User: Which surface does this antibody Fv cover on its target, a HigA family addiction module antidote protein from Enterobacterales?

Target: MKIEHPGKSLLFKLEQCGLSASELARKIGVPKNRITTIINGKRSITGDTALRLAHFFQSPPEYWLKLQLYFDLNEAKVKSEEEIQILPKFHMAESNRMSKDTNND

Starting design: VH: QVQLVQSGAEVKKPGSSVKVSCKASGGSITNYYTHWVRQAPGQGLEYLGYILPVYDSINYNEKFKGRVTITADKSTSTAYMELSSLRSEDTAVYYCARLEGYDGGKYLDYWGQGTMVTVSS VL: DVVMTQSPLSLPVTLGQPASISCRSSQSLLDISGLQLLYWFQQRPGQSPRRLIYKASNRDSGVPDRFSGSGSGTDFTLKISRVEAEDVGVYYCMQLLQPLRTFGQGTKLEIK

Reply: It covers the target helix bearing K8, L11, F12, K13, E15 and Q16, the loop after it, and patches around N40 and F57. VH takes the K8 and N40 side, and VL the K13 and F57 side. All structures and effects here come from comparing computed models, not from measurement. Numbering runs sequentially along each chain, and binder residues carry a VH or VL label.

User: The first mutant combines VH L52I, Y55R and G105A. VH L52 rests on target L11, and VH G105 grazes the loop around target S20. VH Y55 lies against target H5 and G7 and hydrogen-bonds to the backbone of K8, I39 and G41. What's the binding verdict?

Reply: Unfavorable: predicted binding is far weaker, so the starting design remains the current lead. The mutant has no reliable placement. Losing the well-connected tyrosine is a plausible cause, but the substitutions cannot be separated here.

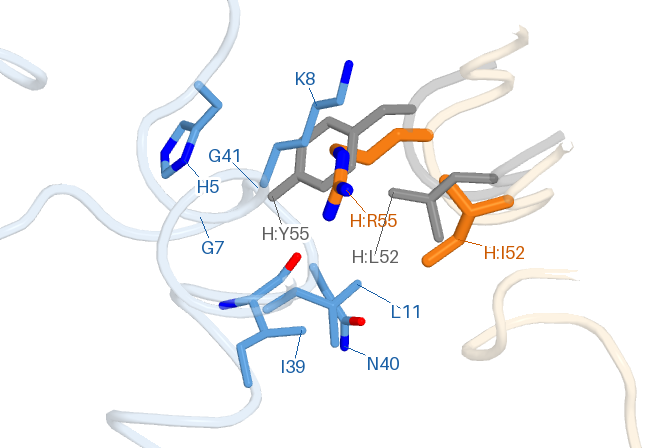
VH Y55R and L52I on the earlier pose near target H5, G7, K8, L11 and I39 to G41, with old side chains gray, new ones orange and target residues blue. Only one of the repeated predictions is pictured each time, with dashes for its possible hydrogen bonds; the description keeps to bonds found in a majority of the models.

User: VH Y33 packs against target F12 and E15. True or false: VH Y33V makes a weaker binder.

Reply: True, it is predicted to be far weaker. Its binding position is uncertain, but a short, branched valine may be unable to reach the helix as the ring does.

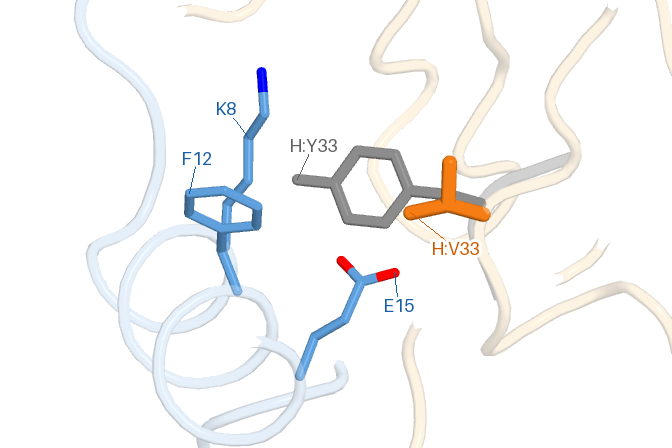
VH Y33V on the earlier pose, with target K8, F12 and E15.

User: VH Y107 and VL Y39 hydrogen-bond to the backbone of target Q16. VL L96 sits against target F12 and Q16, bonding to the latter through its own backbone. Summarise the consequence of VH Y107M with VL Y39S and L96Q.

Reply: Greatly reduced binding is predicted, with no trustworthy arrangement of the complex. These positions all surround target Q16, so the combination probably disrupts its fit.

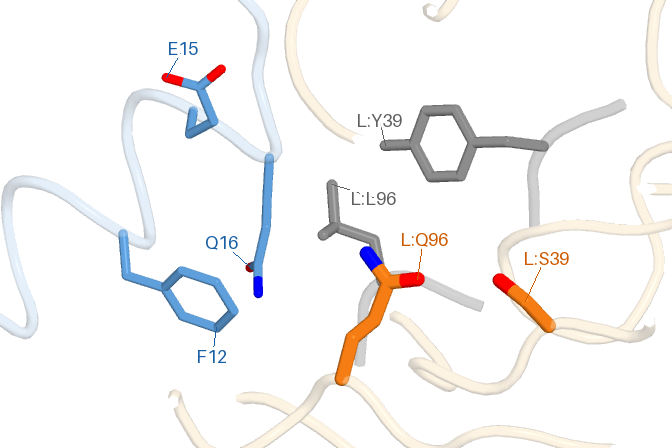
VL L96Q and Y39S, with target F12, E15 and Q16.

User: I need a binder at least as good as the current lead. Does VH N31F with VL L96K and Q98S clear that bar? VH N31 hydrogen-bonds to target N40, VL L96 contacts target F12 and Q16, and VL Q98 just brushes that F12.

Reply: No, it falls far short in the prediction, and no dependable pose emerges. A charge beside target F12 or a lost bond to N40 could each contribute.

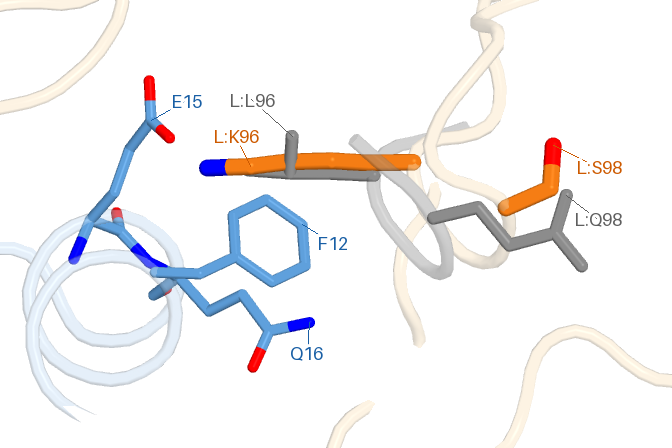
VL L96K and Q98S on the earlier pose, with target F12, E15 and Q16.

User: VH S57 touches and hydrogen-bonds to target K8. What is the expected outcome of VH S57D?

Reply: Probably improved binding, and this becomes the current lead. The aspartate forms a salt bridge with target K8 and contacts L11, while VH Y55 gains contact with target N40. Pairing the lysine with an opposite charge likely explains the gain.

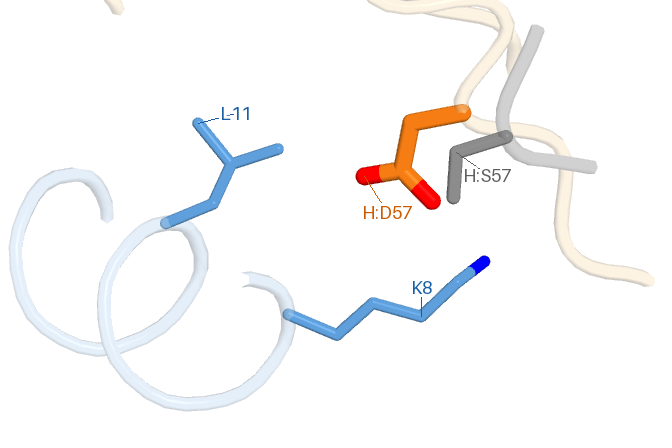
VH S57D with target K8 and L11, the old binder laid onto the new pose.

User: VH G104 skims target S20, VL S33 hydrogen-bonds to target K13 and the F57 backbone, and VL L37 leans on target Q16. Is the mutant with VH G104K, VL S33I and VL L37F a stronger binder?

Reply: No, it is modelled as weaker. VH K104 finds no lasting partner, and VL F37 still meets target Q16. VL I33 lies against target F57 and Q58 without the serine's hydrogen bonds, and neighboring contacts with target S59 and C17 disappear. The lost bonds may matter, though their effect is not isolated.

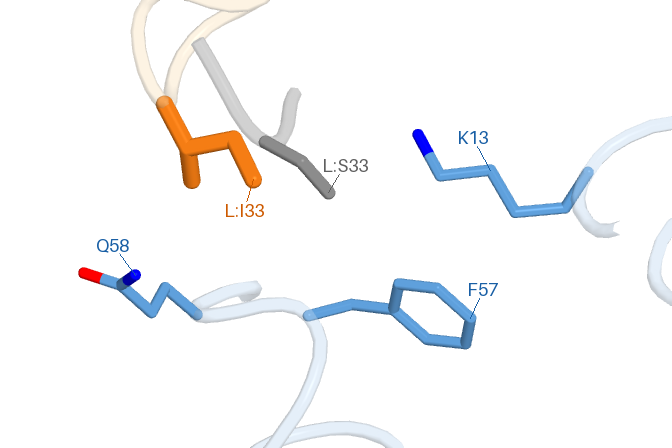
VL S33I, with target K13, F57 and Q58.

User: In the current lead, VH Y102 only grazes target L19 and S20. What's the verdict on VH Y102L?

Reply: Indifferent: no real change in predicted binding, and the tyrosine stays. Leucine makes no persistent contact, but there is apparently little to lose here.

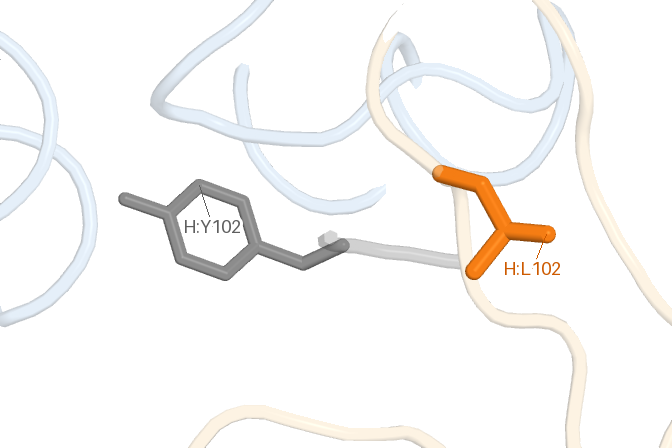
VH Y102L, the old binder laid onto the new pose, with no target residue close enough to draw.

User: VH Y55 now packs against target L11, I39 and N40. True or false: VH Y55L weakens binding.

Reply: True, predicted binding drops sharply, and the binder cannot be placed with confidence. Hydrophobicity alone seems insufficient, since leucine lacks both the flat ring and the hydroxyl that can bond to the target backbone.

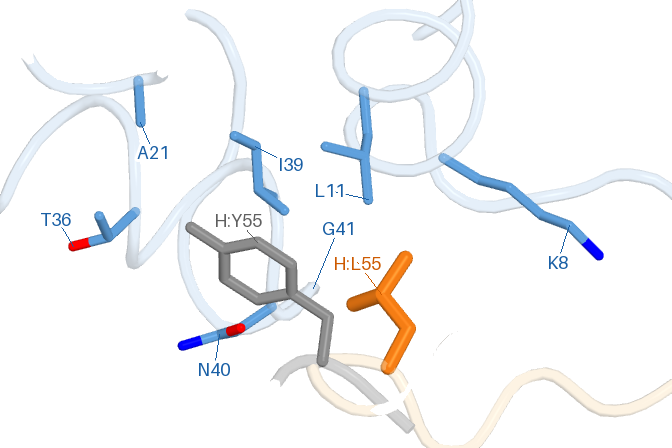
VH Y55L, with target K8, L11, A21, T36 and I39 to G41.

User: VH Y33 now rests on target E15. Summarise the consequence of VH Y33R.

Reply: Enhanced binding is predicted, so it joins VH S57D in the current lead. Arginine keeps the packing against target E15 and adds a salt bridge to it, the likely source of the gain. Nearby contacts shift too: VH N31 and V54 engage target N40, while VH Y55 and D57 leave target L11.

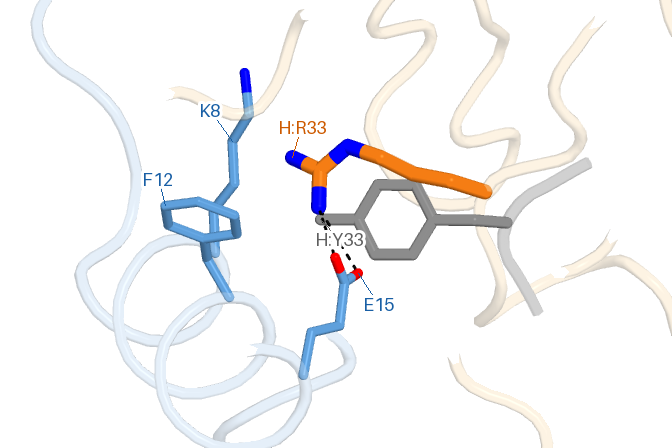
VH Y33R with target K8, F12 and E15, the old binder laid onto the new pose.

User: VH R33F replaces that partner of target E15. Does it at least match the current lead?

Reply: No, its computed binding falls far short, with no reliable pose. Phenylalanine offers neither arginine's charge nor the original tyrosine's hydroxyl, which suggests that a purely nonpolar ring suits this glutamate poorly.

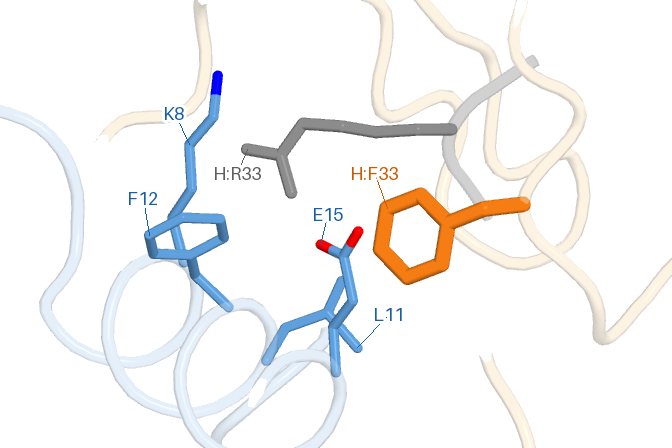
VH R33F, with target K8, L11, F12 and E15.

User: VH Y107 lies against target G18. What is the expected outcome of VH Y107F?

Reply: Probably unchanged binding, and the current lead keeps its tyrosine. Phenylalanine covers target G18 too, so the hydroxyl appears dispensable here.

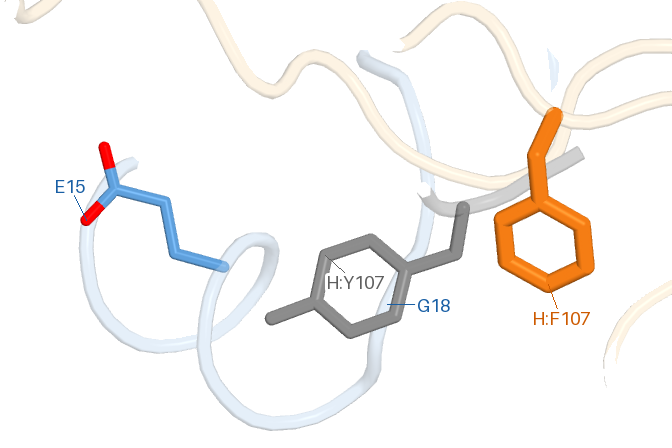
VH Y107F, with target E15 and G18.

User: VL Q98 makes only glancing contact with target F12. Is the VL Q98W mutant a stronger binder?

Reply: No, it is predicted to be weaker. Tryptophan still hardly reaches target F12, while VL L96 loses its packing there and VL Y39 loses its bond to the target Q16 backbone. The extra bulk seems to disturb its neighbors.

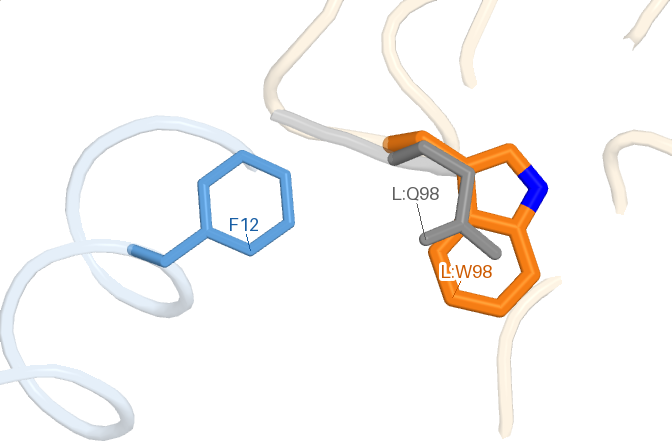
VL Q98W, with target F12.

User: VH R33 bridges to target E15, and VH E100 presses a like charge against that same residue. VH Y102 now contacts target L19 and S20 and hydrogen-bonds to E23. What's the verdict on VH R33A, E100D and Y102T together?

Reply: Unfavorable: weaker predicted binding. VH A33 has no stable contact, VH D100 keeps a negative charge beside target E15, and VH T102 merely brushes target S20. Losing the salt bridge is a reasonable explanation, but the lost tyrosine contacts may share the blame.

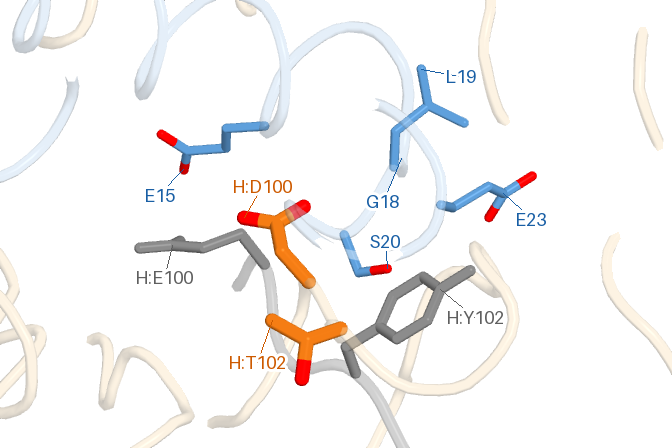
VH Y102T and E100D, with target E15, G18, L19, S20 and E23.

User: VL L96 packs against target F12 and Q16, with its backbone bonded to the glutamine. True or false: VL L96R alone weakens binding.

Reply: True, and by a large predicted margin. Arginine scarcely meets either residue, and VL I32 loses contact with target P60. This spot appears to prefer a compact nonpolar side chain, consistent with the mutants carrying glutamine or lysine there.

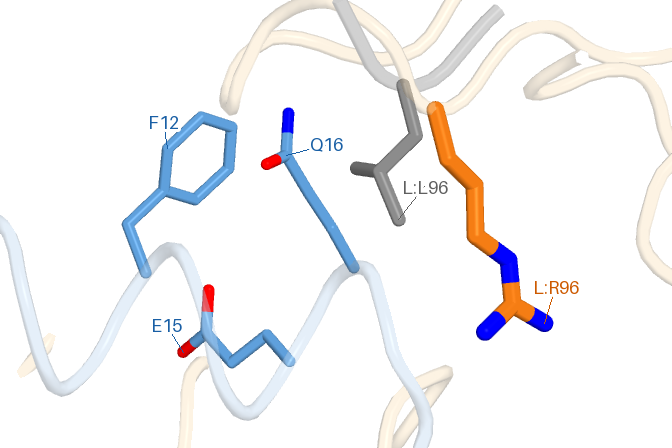
VL L96R, with target F12, E15 and Q16.

User: VH V54 touches target N40, VH G101 has no consistent contact, and VL I32 rests on target P60. Summarise the consequence of VH V54L and G101N with VL I32E.

Reply: Enhanced binding in the prediction, and all three enter the current lead. VH L54 reaches target I39 as well as N40, VL E32 forms a salt bridge with target K13 and touches S59, and VH N101 has no steady partner. Elsewhere, VL R101 loses its salt bridge to target E15. Added packing and the new charge pair could both help, but neither is isolated.

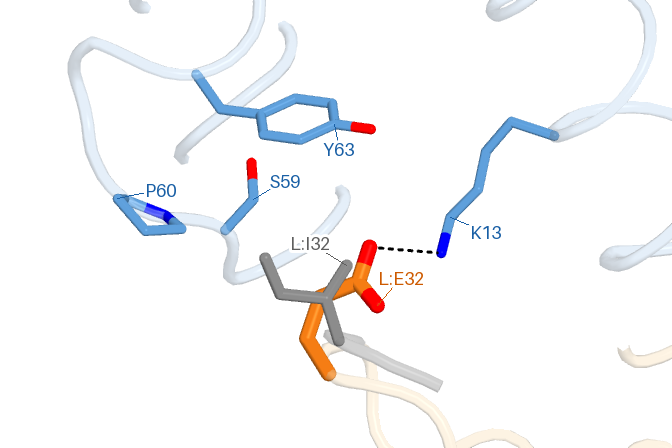
VL I32E, with target K13, S59, P60 and Y63.

User: VH E100 sits against target E15, VL E32 pairs with target K13, and VL K55 bonds to the target C17 backbone. Is VH E100N with VL E32M and K55S at least as good as the current lead?

Reply: Yes, it roughly matches it in predicted binding, without replacing it. VH N100 trades the like-charge contact for a hydrogen bond to target E15, while VL M32 and S55 keep only faint contacts. VH Y102 shifts from target G18 and L19 to L11 and A21. Gains and losses may cancel, or each may be small.

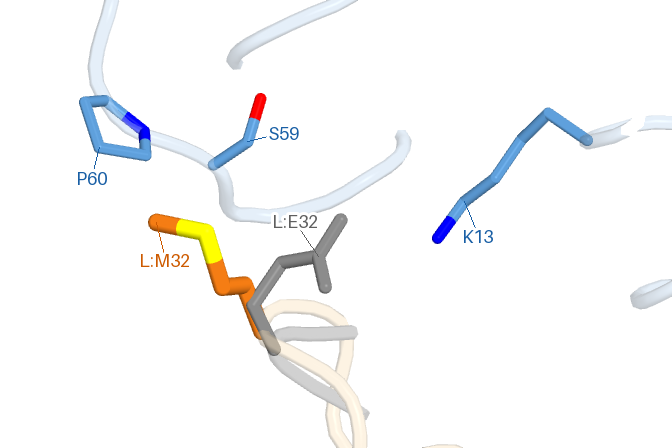
VL E32M, with target K13, S59 and P60.

User: Which design comes out best overall?

Reply: The one carrying VH Y33R, V54L, S57D and G101N with VL I32E. It is predicted to bind far better than the starting design, and its interface is modelled with confidence.

Final design: VH: QVQLVQSGAEVKKPGSSVKVSCKASGGSITNYRTHWVRQAPGQGLEYLGYILPLYDDINYNEKFKGRVTITADKSTSTAYMELSSLRSEDTAVYYCARLENYDGGKYLDYWGQGTMVTVSS VL: DVVMTQSPLSLPVTLGQPASISCRSSQSLLDESGLQLLYWFQQRPGQSPRRLIYKASNRDSGVPDRFSGSGSGTDFTLKISRVEAEDVGVYYCMQLLQPLRTFGQGTKLEIK

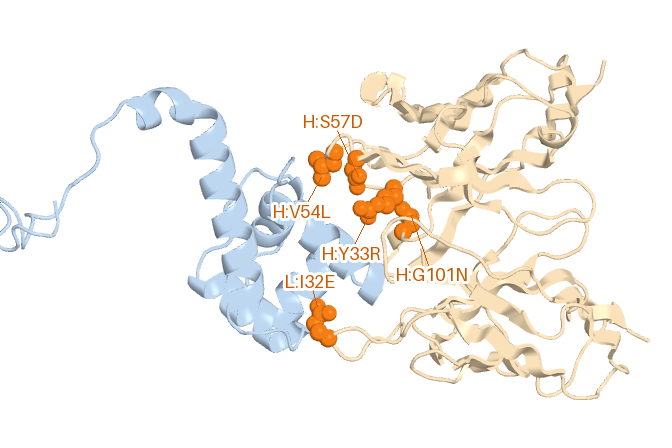
The whole final complex, with the target pale blue, the binder pale orange and side chains that differ from the start as orange spheres.

User: What does this target want from a binder?

Reply: The predictions favor opposite charges along the target helix. The clearest cases are aspartate at VH 57 for target K8 and arginine at VH 33 for target E15. VL D31 and E32 pair with target K13, and VH L54 covers target I39 and N40, although the glutamate and leucine are supported only as part of a combination.

They also favor keeping tyrosine at VH 55, where it bonds to the target backbone, and leucine at VL 96 against target F12 and Q16. The hydrogen bonds from VL S33 and Y39 look worth preserving, on less direct evidence. VH 102 tolerates leucine and VH 107 phenylalanine in the designs where each is tried.

They argue against valine or phenylalanine at VH 33, leucine at VH 55, a positive charge at VL 96 and tryptophan's bulk at VL 98.